Student: The target is large ribosomal subunit protein uL5: MNRLKEKYVKEVVPALMSKFNYKSIMQVPKIEKIVINMGVGDAVQNPKALDSAVEELTLIAGQRPVVTRAKKSIAGFRLRQGMPIGAKVTLRGERMYEFLDKLISVSLPRVRDFRGVSKKAFDGRGNYTLGIKEQLIFPEIDYDKVNKVRGMDIVIVTTANTDEEARELLALLGMPFQK

The starting nanobody, numbered sequentially rather than by an antibody scheme, is: EVQLVESGGGVVQPGGSLRLSCAASGFLFIAYAMHWVRQAPGKGPEWVSSIMGISGTTLYADSVKGRFTISRDNSKNTLYLQMNSLRPEDTALYYCARTKYDGFGNFDDLSDFDYSSQGTLVTVSS

Backbone model:
Amino acid sequence: MNRLKEKYVKEVVPALMSKFNYKSIMQVPKIEKIVINMGVGDAVQNPKALDSAVEELTLIAGQRPVVTRAKKSIAGFRLRQGMPIGAKVTLRGERMYEFLDKLISVSLPRVRDFRGVSKKAFDGRGNYTLGIKEQLIFPEIDYDKVNKVRGMDIVIVTTANTDEEARELLALLGMPFQK
Amino acid sequence: EVQLVESGGGVVQPGGSLRLSCAASGFLFIAYAMHWVRQAPGKGPEWVSSIMGISGTTLYADSVKGRFTISRDNSKNTLYLQMNSLRPEDTALYYCARTKYDGFGNFDDLSDFDYSSQGTLVTVSS
Repeated sequence: MNRLKEKYVKEVVPALMSKFNYKSIMQVPKIEKIVINMGVGDAVQNPKALDSAVEELTLIAGQRPVVTRAKKSIAGFRLRQGMPIGAKVTLRGERMYEFLDKLISVSLPRVRDFRGVSKKAFDGRGNYTLGIKEQLIFPEIDYDKVNKVRGMDIVIVTTANTDEEARELLALLGMPFQK
Repeated sequence: EVQLVESGGGVVQPGGSLRLSCAASGFLFIAYAMHWVRQAPGKGPEWVSSIMGISGTTLYADSVKGRFTISRDNSKNTLYLQMNSLRPEDTALYYCARTKYDGFGNFDDLSDFDYSSQGTLVTVSS
């Protein structure tokens, strides 16, 4: 069992129960899934850029992403329907916790001048969005082999009903929120 | 090459509405997060709202949550900001910006924008 999932069951659940006075353990919020999206802005000019992005995201997530494709032609940019434009991966269960643990404990501390992540990046329904400027913060990415620095968004979907509950859930799991 | 051209500014009474547009060209629009930034007279730039490219996730500054709606039409390469319930303190030069990645990053760090528009003035006064 991943150490972060063990922490959730043994430490986070009781703390949330106490703080929010839930009536049953079924009410305690949990992380549902983590969705990682990477757009490839140079896909038209460099057909191999998507392959590079997919390989990098596979290493980061431990799971092969689905290629995101243009649904319509885009006038003025020569983008045709069906062209690859990005990559998306959805993590659940054990891989989700392994990724989250790595993100919090290894990757985020490597961010240049890191001062914490925003407390305010919640959507009003308990879901959190974290933008990563550089894939290089992930240990699986070999700095010497990177041709282009790429960003991604990471959406942590929870079962919380409110942003306050979700924030406390993530804080108790170790998310390094700004003060 | 990369161009961002905004429009839709004007004078409006308190409580009124405006819709700003930002036309983008010269890059694969859907792959980039897009942002609205405003600068009130005599003040520094203030982040207003962001929308991610692929995921479409939206985020808002606390001062505008519930009143402003960011959106994008990727088929038209156009970013929008619907501003409702406008207040005098919303008076500012509004411009759109692109970051170099499809990610949010630190949303109050305007140095992460590699291109921005010149701005359109919004004046809220009675």

How does it sit?

Tutor: The structures and binding effects here, however plausible, are computed rather than measured. Binder L28, in CDR1, nestles against target G41, F77, L79 and I85. In CDR2, I54 meets target N37, T68 and I85. In CDR3, Y101, D109 and D112 gather around target K133.

Student: Does L28I+A31I leave binding better or worse?

Tutor: Worse, by prediction. Binder L28 loses its known fit against target F77 and L79, as does A31 against target G39, since the mutant has no reliable pose. Isoleucine's branching may suit these spots poorly.

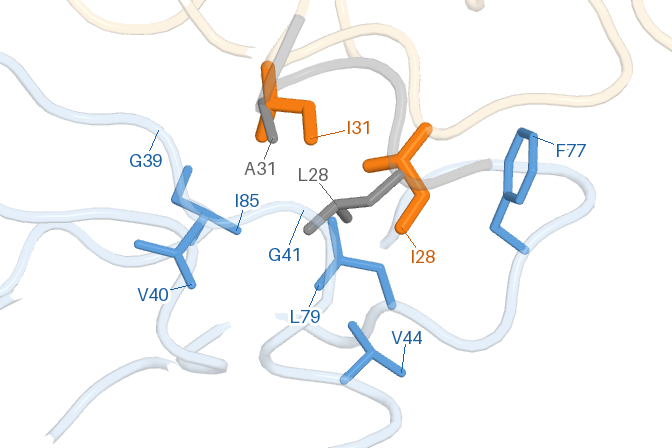
L28I+A31I near target G39, G41 and F77, with old side chains gray, new ones orange and target residues blue. Only one of the repeated predictions is pictured each time, with dashes for its possible hydrogen bonds; some don't hold up in repeat predictions, and the text doesn't count them.

Student: Is Y32I+L59I+D102S+G103I stronger, weaker or unchanged?

Tutor: Predicted weaker. In the parent, Y32 rests on target G41 and L59 on target A121. The mutant cannot be placed confidently, so no single change takes the blame.

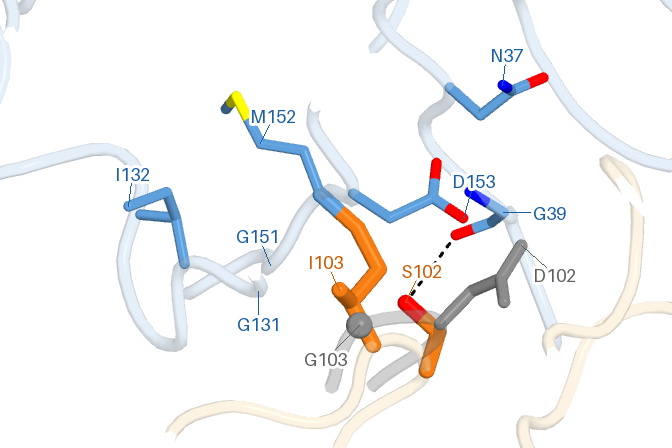
D102S+G103I near target G39, G151, M152 and D153.

Student: Does T58K make the binder less sticky?

Tutor: No, it is predicted stickier and becomes the parent. Binder T58 has no lasting contact, while lysine grazes target D123. Opposite charges may help, but so faint a contact explains little.

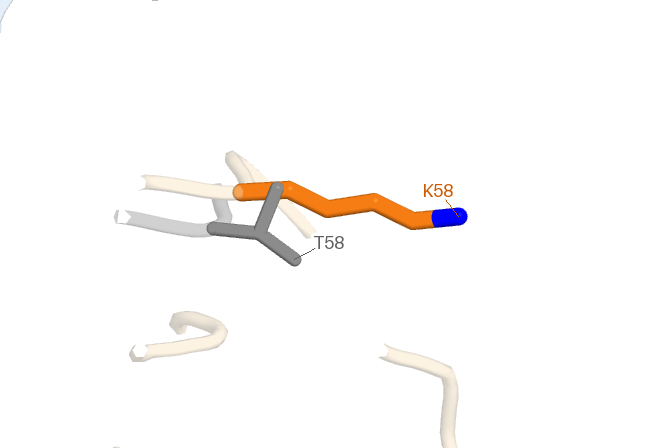
T58K, with no target residue close enough to draw.

Student: Is Y101K a stronger binder than the parent?

Tutor: No, it is computed to be far weaker, with no dependable pose. Binder Y101 lays its ring against target K133. Lysine removes the ring and probably sets two positive charges together.

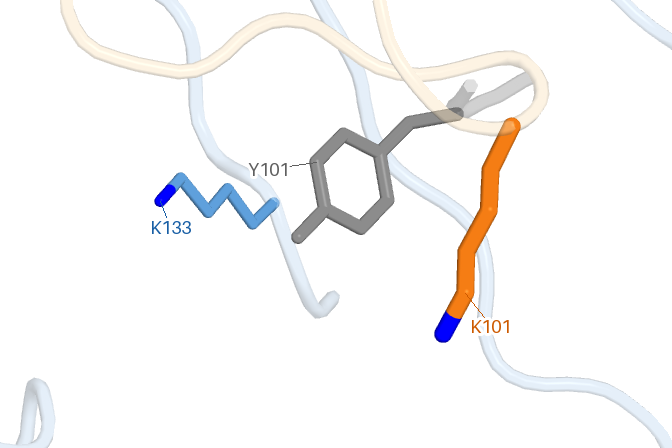
Y101K beside target K133.

Student: Tell me whether T57A binds better or worse.

Tutor: Neither; predicted binding is about equal. Both side chains only brush target T129 and V155, suggesting that the hydroxyl matters little. Binder F107 loses its packing on target S118, and the parent stays.

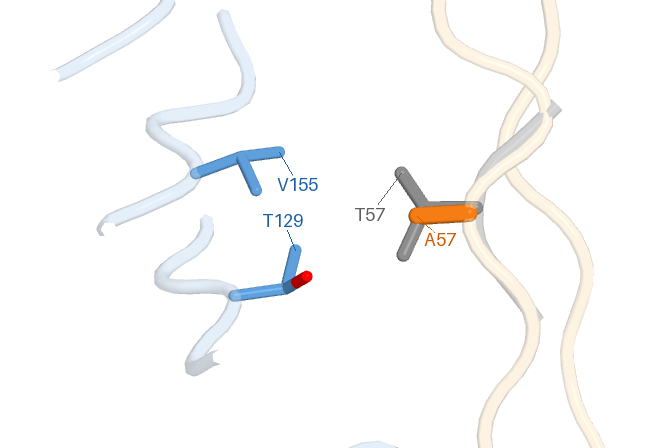
T57A near target T129 and V155.

Student: Sort S55T: stronger, weaker or no change.

Tutor: No real change is predicted, so S55 stays. Serine hydrogen-bonds to target D153, whereas threonine leans on target N37. Binder F104 gains a backbone hydrogen bond to D153, perhaps evening the trade.

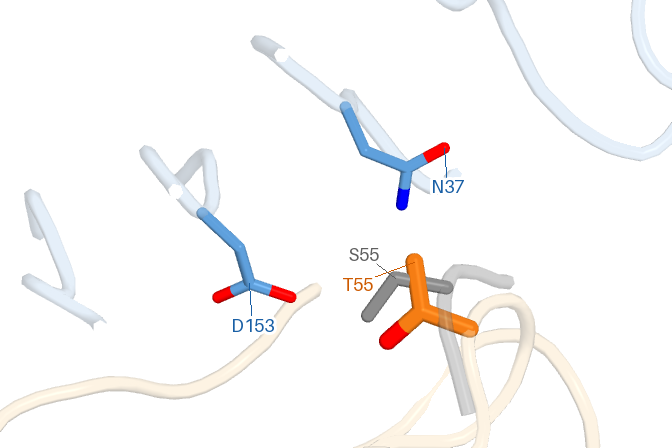
S55T near target N37 and D153.

Student: With I30F+F107E, is the binder less sticky?

Tutor: Yes, far less in the prediction, and its pose is uncertain. The parent's I30 contacts target I85, and its F107 covers target S118, K120 and A121. Extra bulk at the first site or charge at the second could be responsible.

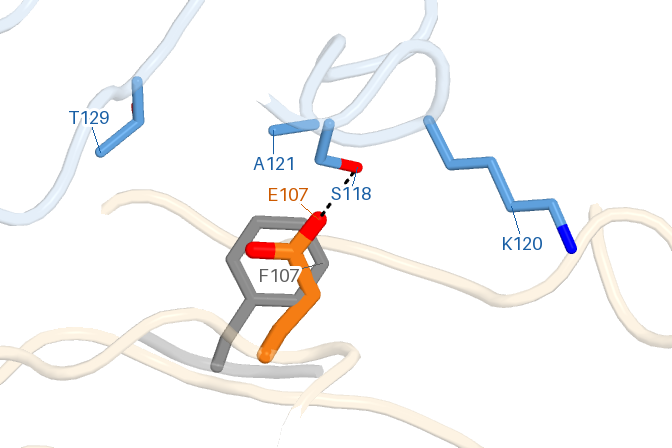
F107E near target S118, K120 and A121.

Student: Is Y32T+D102G stronger than the parent?

Tutor: No, predicted weaker, without a trustworthy pose. It removes the binder's ring on target G41 and its salt bridge to target R150. Those losses may outweigh any relief of repulsion between binder D102 and target D42.

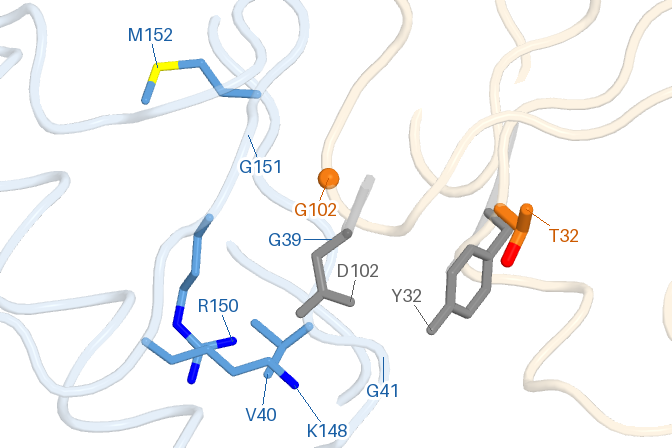
Y32T+D102G near target G41, K148 and R150.

Student: Does G26Y+I54N+F104L+F107T bind better or worse?

Tutor: Far worse, as modelled, with no clear placement. Binder G26 has no steady contact, but I54, F104 and F107 pack around target I85, G131 and A121, respectively. Making them smaller or more polar plausibly erodes that packing.

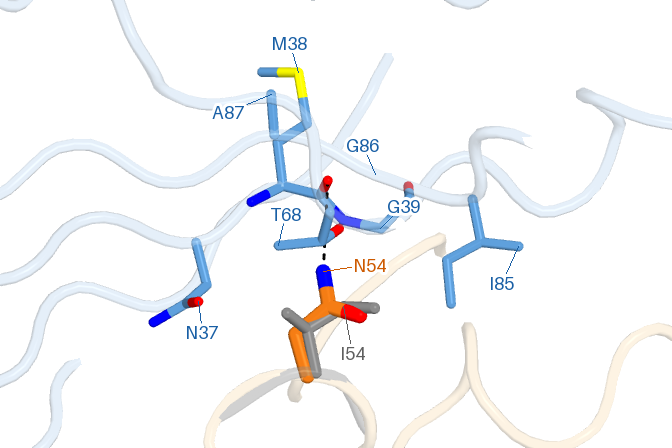
I54N near target N37, T68 and I85.

Student: Where does M52Y+I54L+D102E+N106F fall: stronger, weaker or unchanged?

Tutor: Weaker, by prediction. The parent's M52 lies against target D153 and its N106 skims target K133, so rings there might crowd the interface. With the pose unresolved, the other changes remain suspects too.

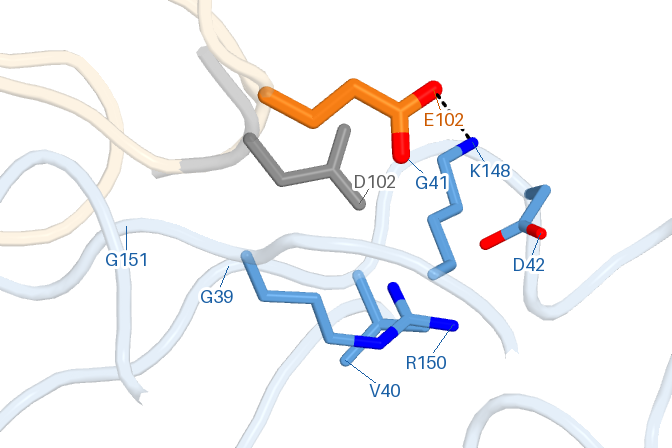
D102E near target G41, D42 and R150.

Student: Does L28S+M52H+I54N+Y101Q reduce stickiness?

Tutor: Yes, a large drop is predicted, and no convincing pose emerges. Polar residues replace binder L28, I54 and Y101, probably sacrificing nonpolar contact with target F77, I85 and the hydrocarbon stem of K133.

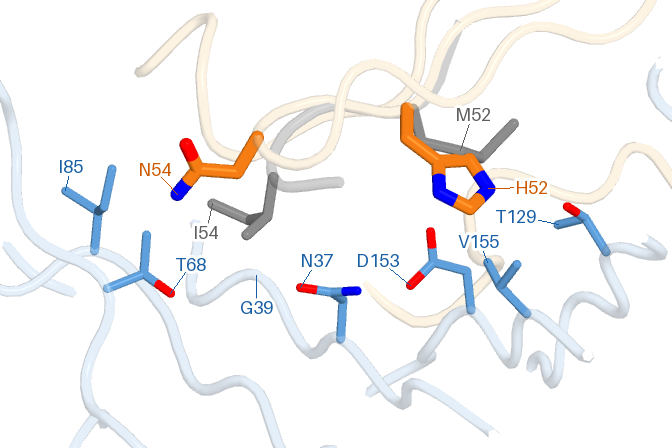
M52H+I54N laid onto the parent's pose, near target N37, I85 and D153.

Student: Is L28Q+D102N+D108K+D112P a stronger binder?

Tutor: No, it is expected to be far weaker, and its placement is unclear. Besides L28, the binder loses acids that pair with target R150 and K133 and hydrogen-bond to target S118. A more positive binder may suit this basic surface poorly.

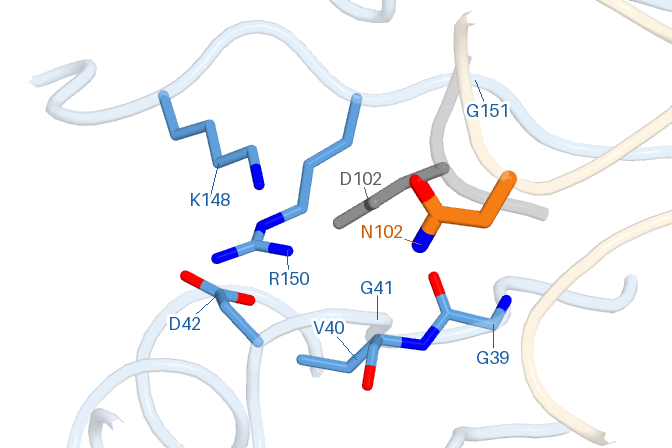
D102N laid onto the parent's pose, near target D42, K148 and R150.

Student: Tell me whether D102E+F107P binds better or worse.

Tutor: Far better, by prediction, making it the parent. Binder E102 keeps the salt bridge to target R150 and remains near target D42. Glutamate's extra carbon apparently extends its reach: it adds a bridge to target K148, packing on G39 and G41, and hydrogen bonds to the backbones of G41 and M152.

Binder P107 keeps only target S118 of phenylalanine's partners, while binder W47 now meets target K120. Neither change is isolated, and D102E also appears in an earlier losing mutant, so the credit belongs to the pair.

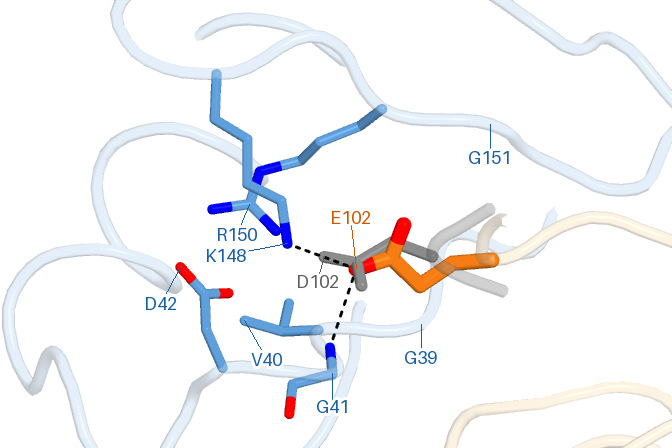
D102E near target G39, G41, K148 and R150.

Student: Is F27Y stronger, weaker or no different?

Tutor: Predicted weaker. Binder F27 just grazes target F77, and tyrosine holds no steady contact. That small difference hardly explains the result.

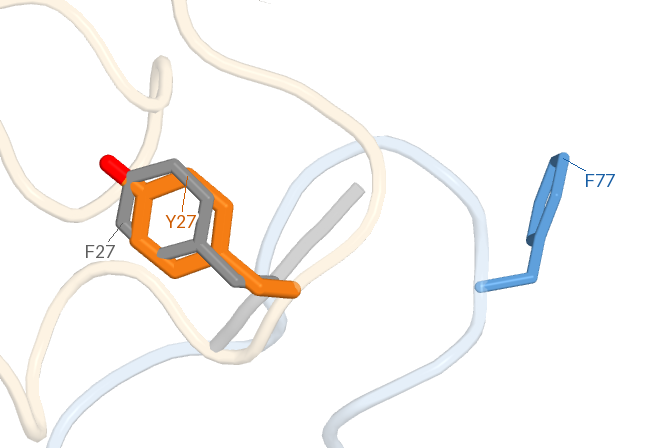
F27Y beside target F77.

Student: Is F27Q+A31L+T57V+D112S less sticky?

Tutor: Yes, much less, as computed. Binder L31 and V57 turn glancing contacts into packing on target G41 and V155. However, binder L28 and Y32 come off G41, E102 comes off target G39, and S112 loses touch with target K133. Leucine may be displacing its neighbours.

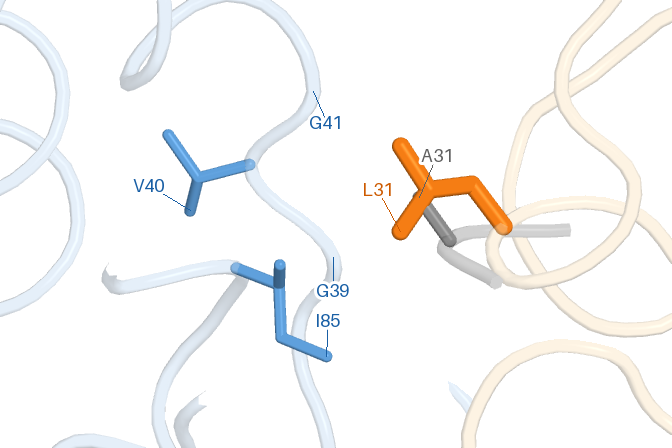
A31L near target G39, G41 and I85.

Student: Is K58S stronger than the parent?

Tutor: No, far weaker in the prediction. Both residues merely brush target D123, but binder Y32, F104 and D108 lose packing on target G41, A121 and S118, respectively. The effect may be indirect, through how the binder is seated.

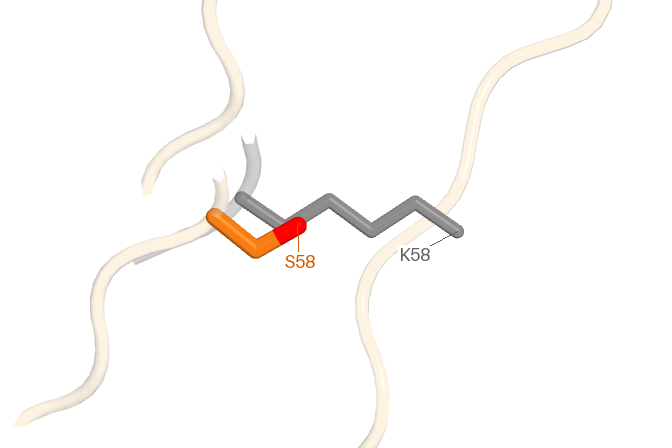
K58S, with no target residue near enough to show.

Student: Does A31V+Y32M+K58M+Y101W leave binding better or worse?

Tutor: Better, as modelled, and it becomes the parent. Binder V31 settles onto target G41 as M32 lets go, and W101 keeps a ring on target K133. Binder M58 still skims target D123, suggesting that charge there is dispensable. Elsewhere, binder Y60 gains a backbone hydrogen bond with target F122, though E102 loses its bridge to target K148. The individual contributions cannot be separated.

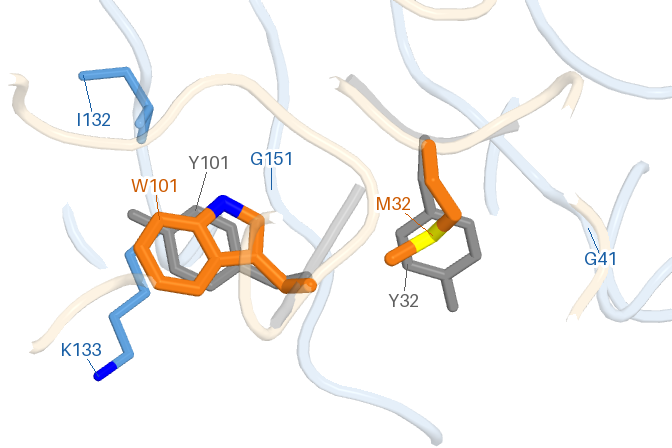
Y32M+Y101W near target G41 and K133.

Student: Sort M58H+G105Y: stronger, weaker or unchanged.

Tutor: Predicted weaker, so the parent stands. Unlike glycine, binder Y105 presses against target V111, G131 and K133 and forms a backbone hydrogen bond with S118. Yet binder F104 leaves target A121 and T129, and E102 loses its hydrogen bond to target V40. The new contacts may cost better ones, or histidine may be at fault.

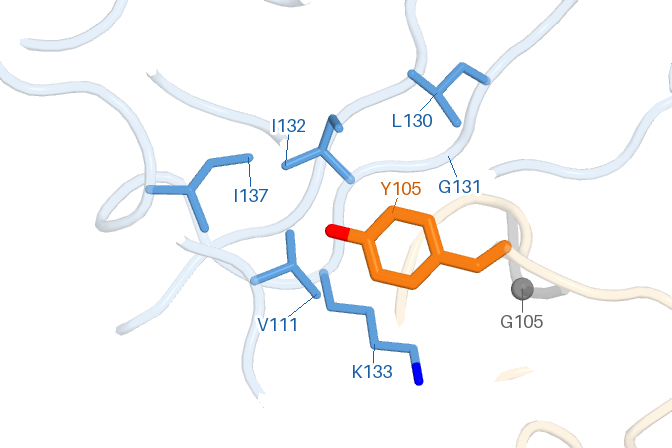
G105Y near target V111, G131 and K133, with the old binder laid onto the new pose.

Student: Which design comes out best overall?

Tutor: The one carrying A31V+Y32M+T58M+Y101W+D102E+F107P, predicted to bind far better than the start: EVQLVESGGGVVQPGGSLRLSCAASGFLFIVMAMHWVRQAPGKGPEWVSSIMGISGTMLYADSVKGRFTISRDNSKNTLYLQMNSLRPEDTALYYCARTKWEGFGNPDDLSDFDYSSQGTLVTVSS

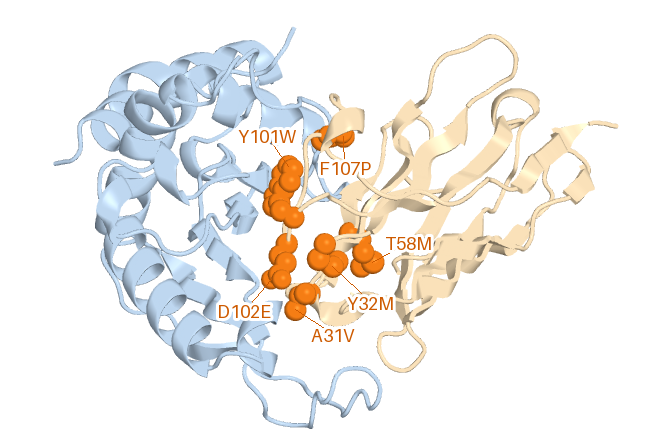
The whole final complex, target pale blue and binder pale orange, with side chains that differ from the start as orange spheres.

Student: What does this target want from a binder?

Tutor: The predictions favor nonpolar binder residues L28, I30, V31 and I54 across target G41, I74, F77 and I85, with binder L59 and Y60 along the target's loop around F122. In CDR3, they favor an aromatic at 101 against target K133, glutamate at 102 reaching the target backbone at V40 and G41, and proline at 107 alongside it. Binder F104 covers target T129 and G131, and D108 pairs with target K120. A long, flexible side chain seems preferred at binder position 58.

They disfavor lysine at binder position 101, serine at 58 and tyrosine at 27. On the less certain evidence of combined changes, also avoid polar residues at 28 and 54, stripping CDR3 of its acids, and bulk that gains contacts by dislodging established ones.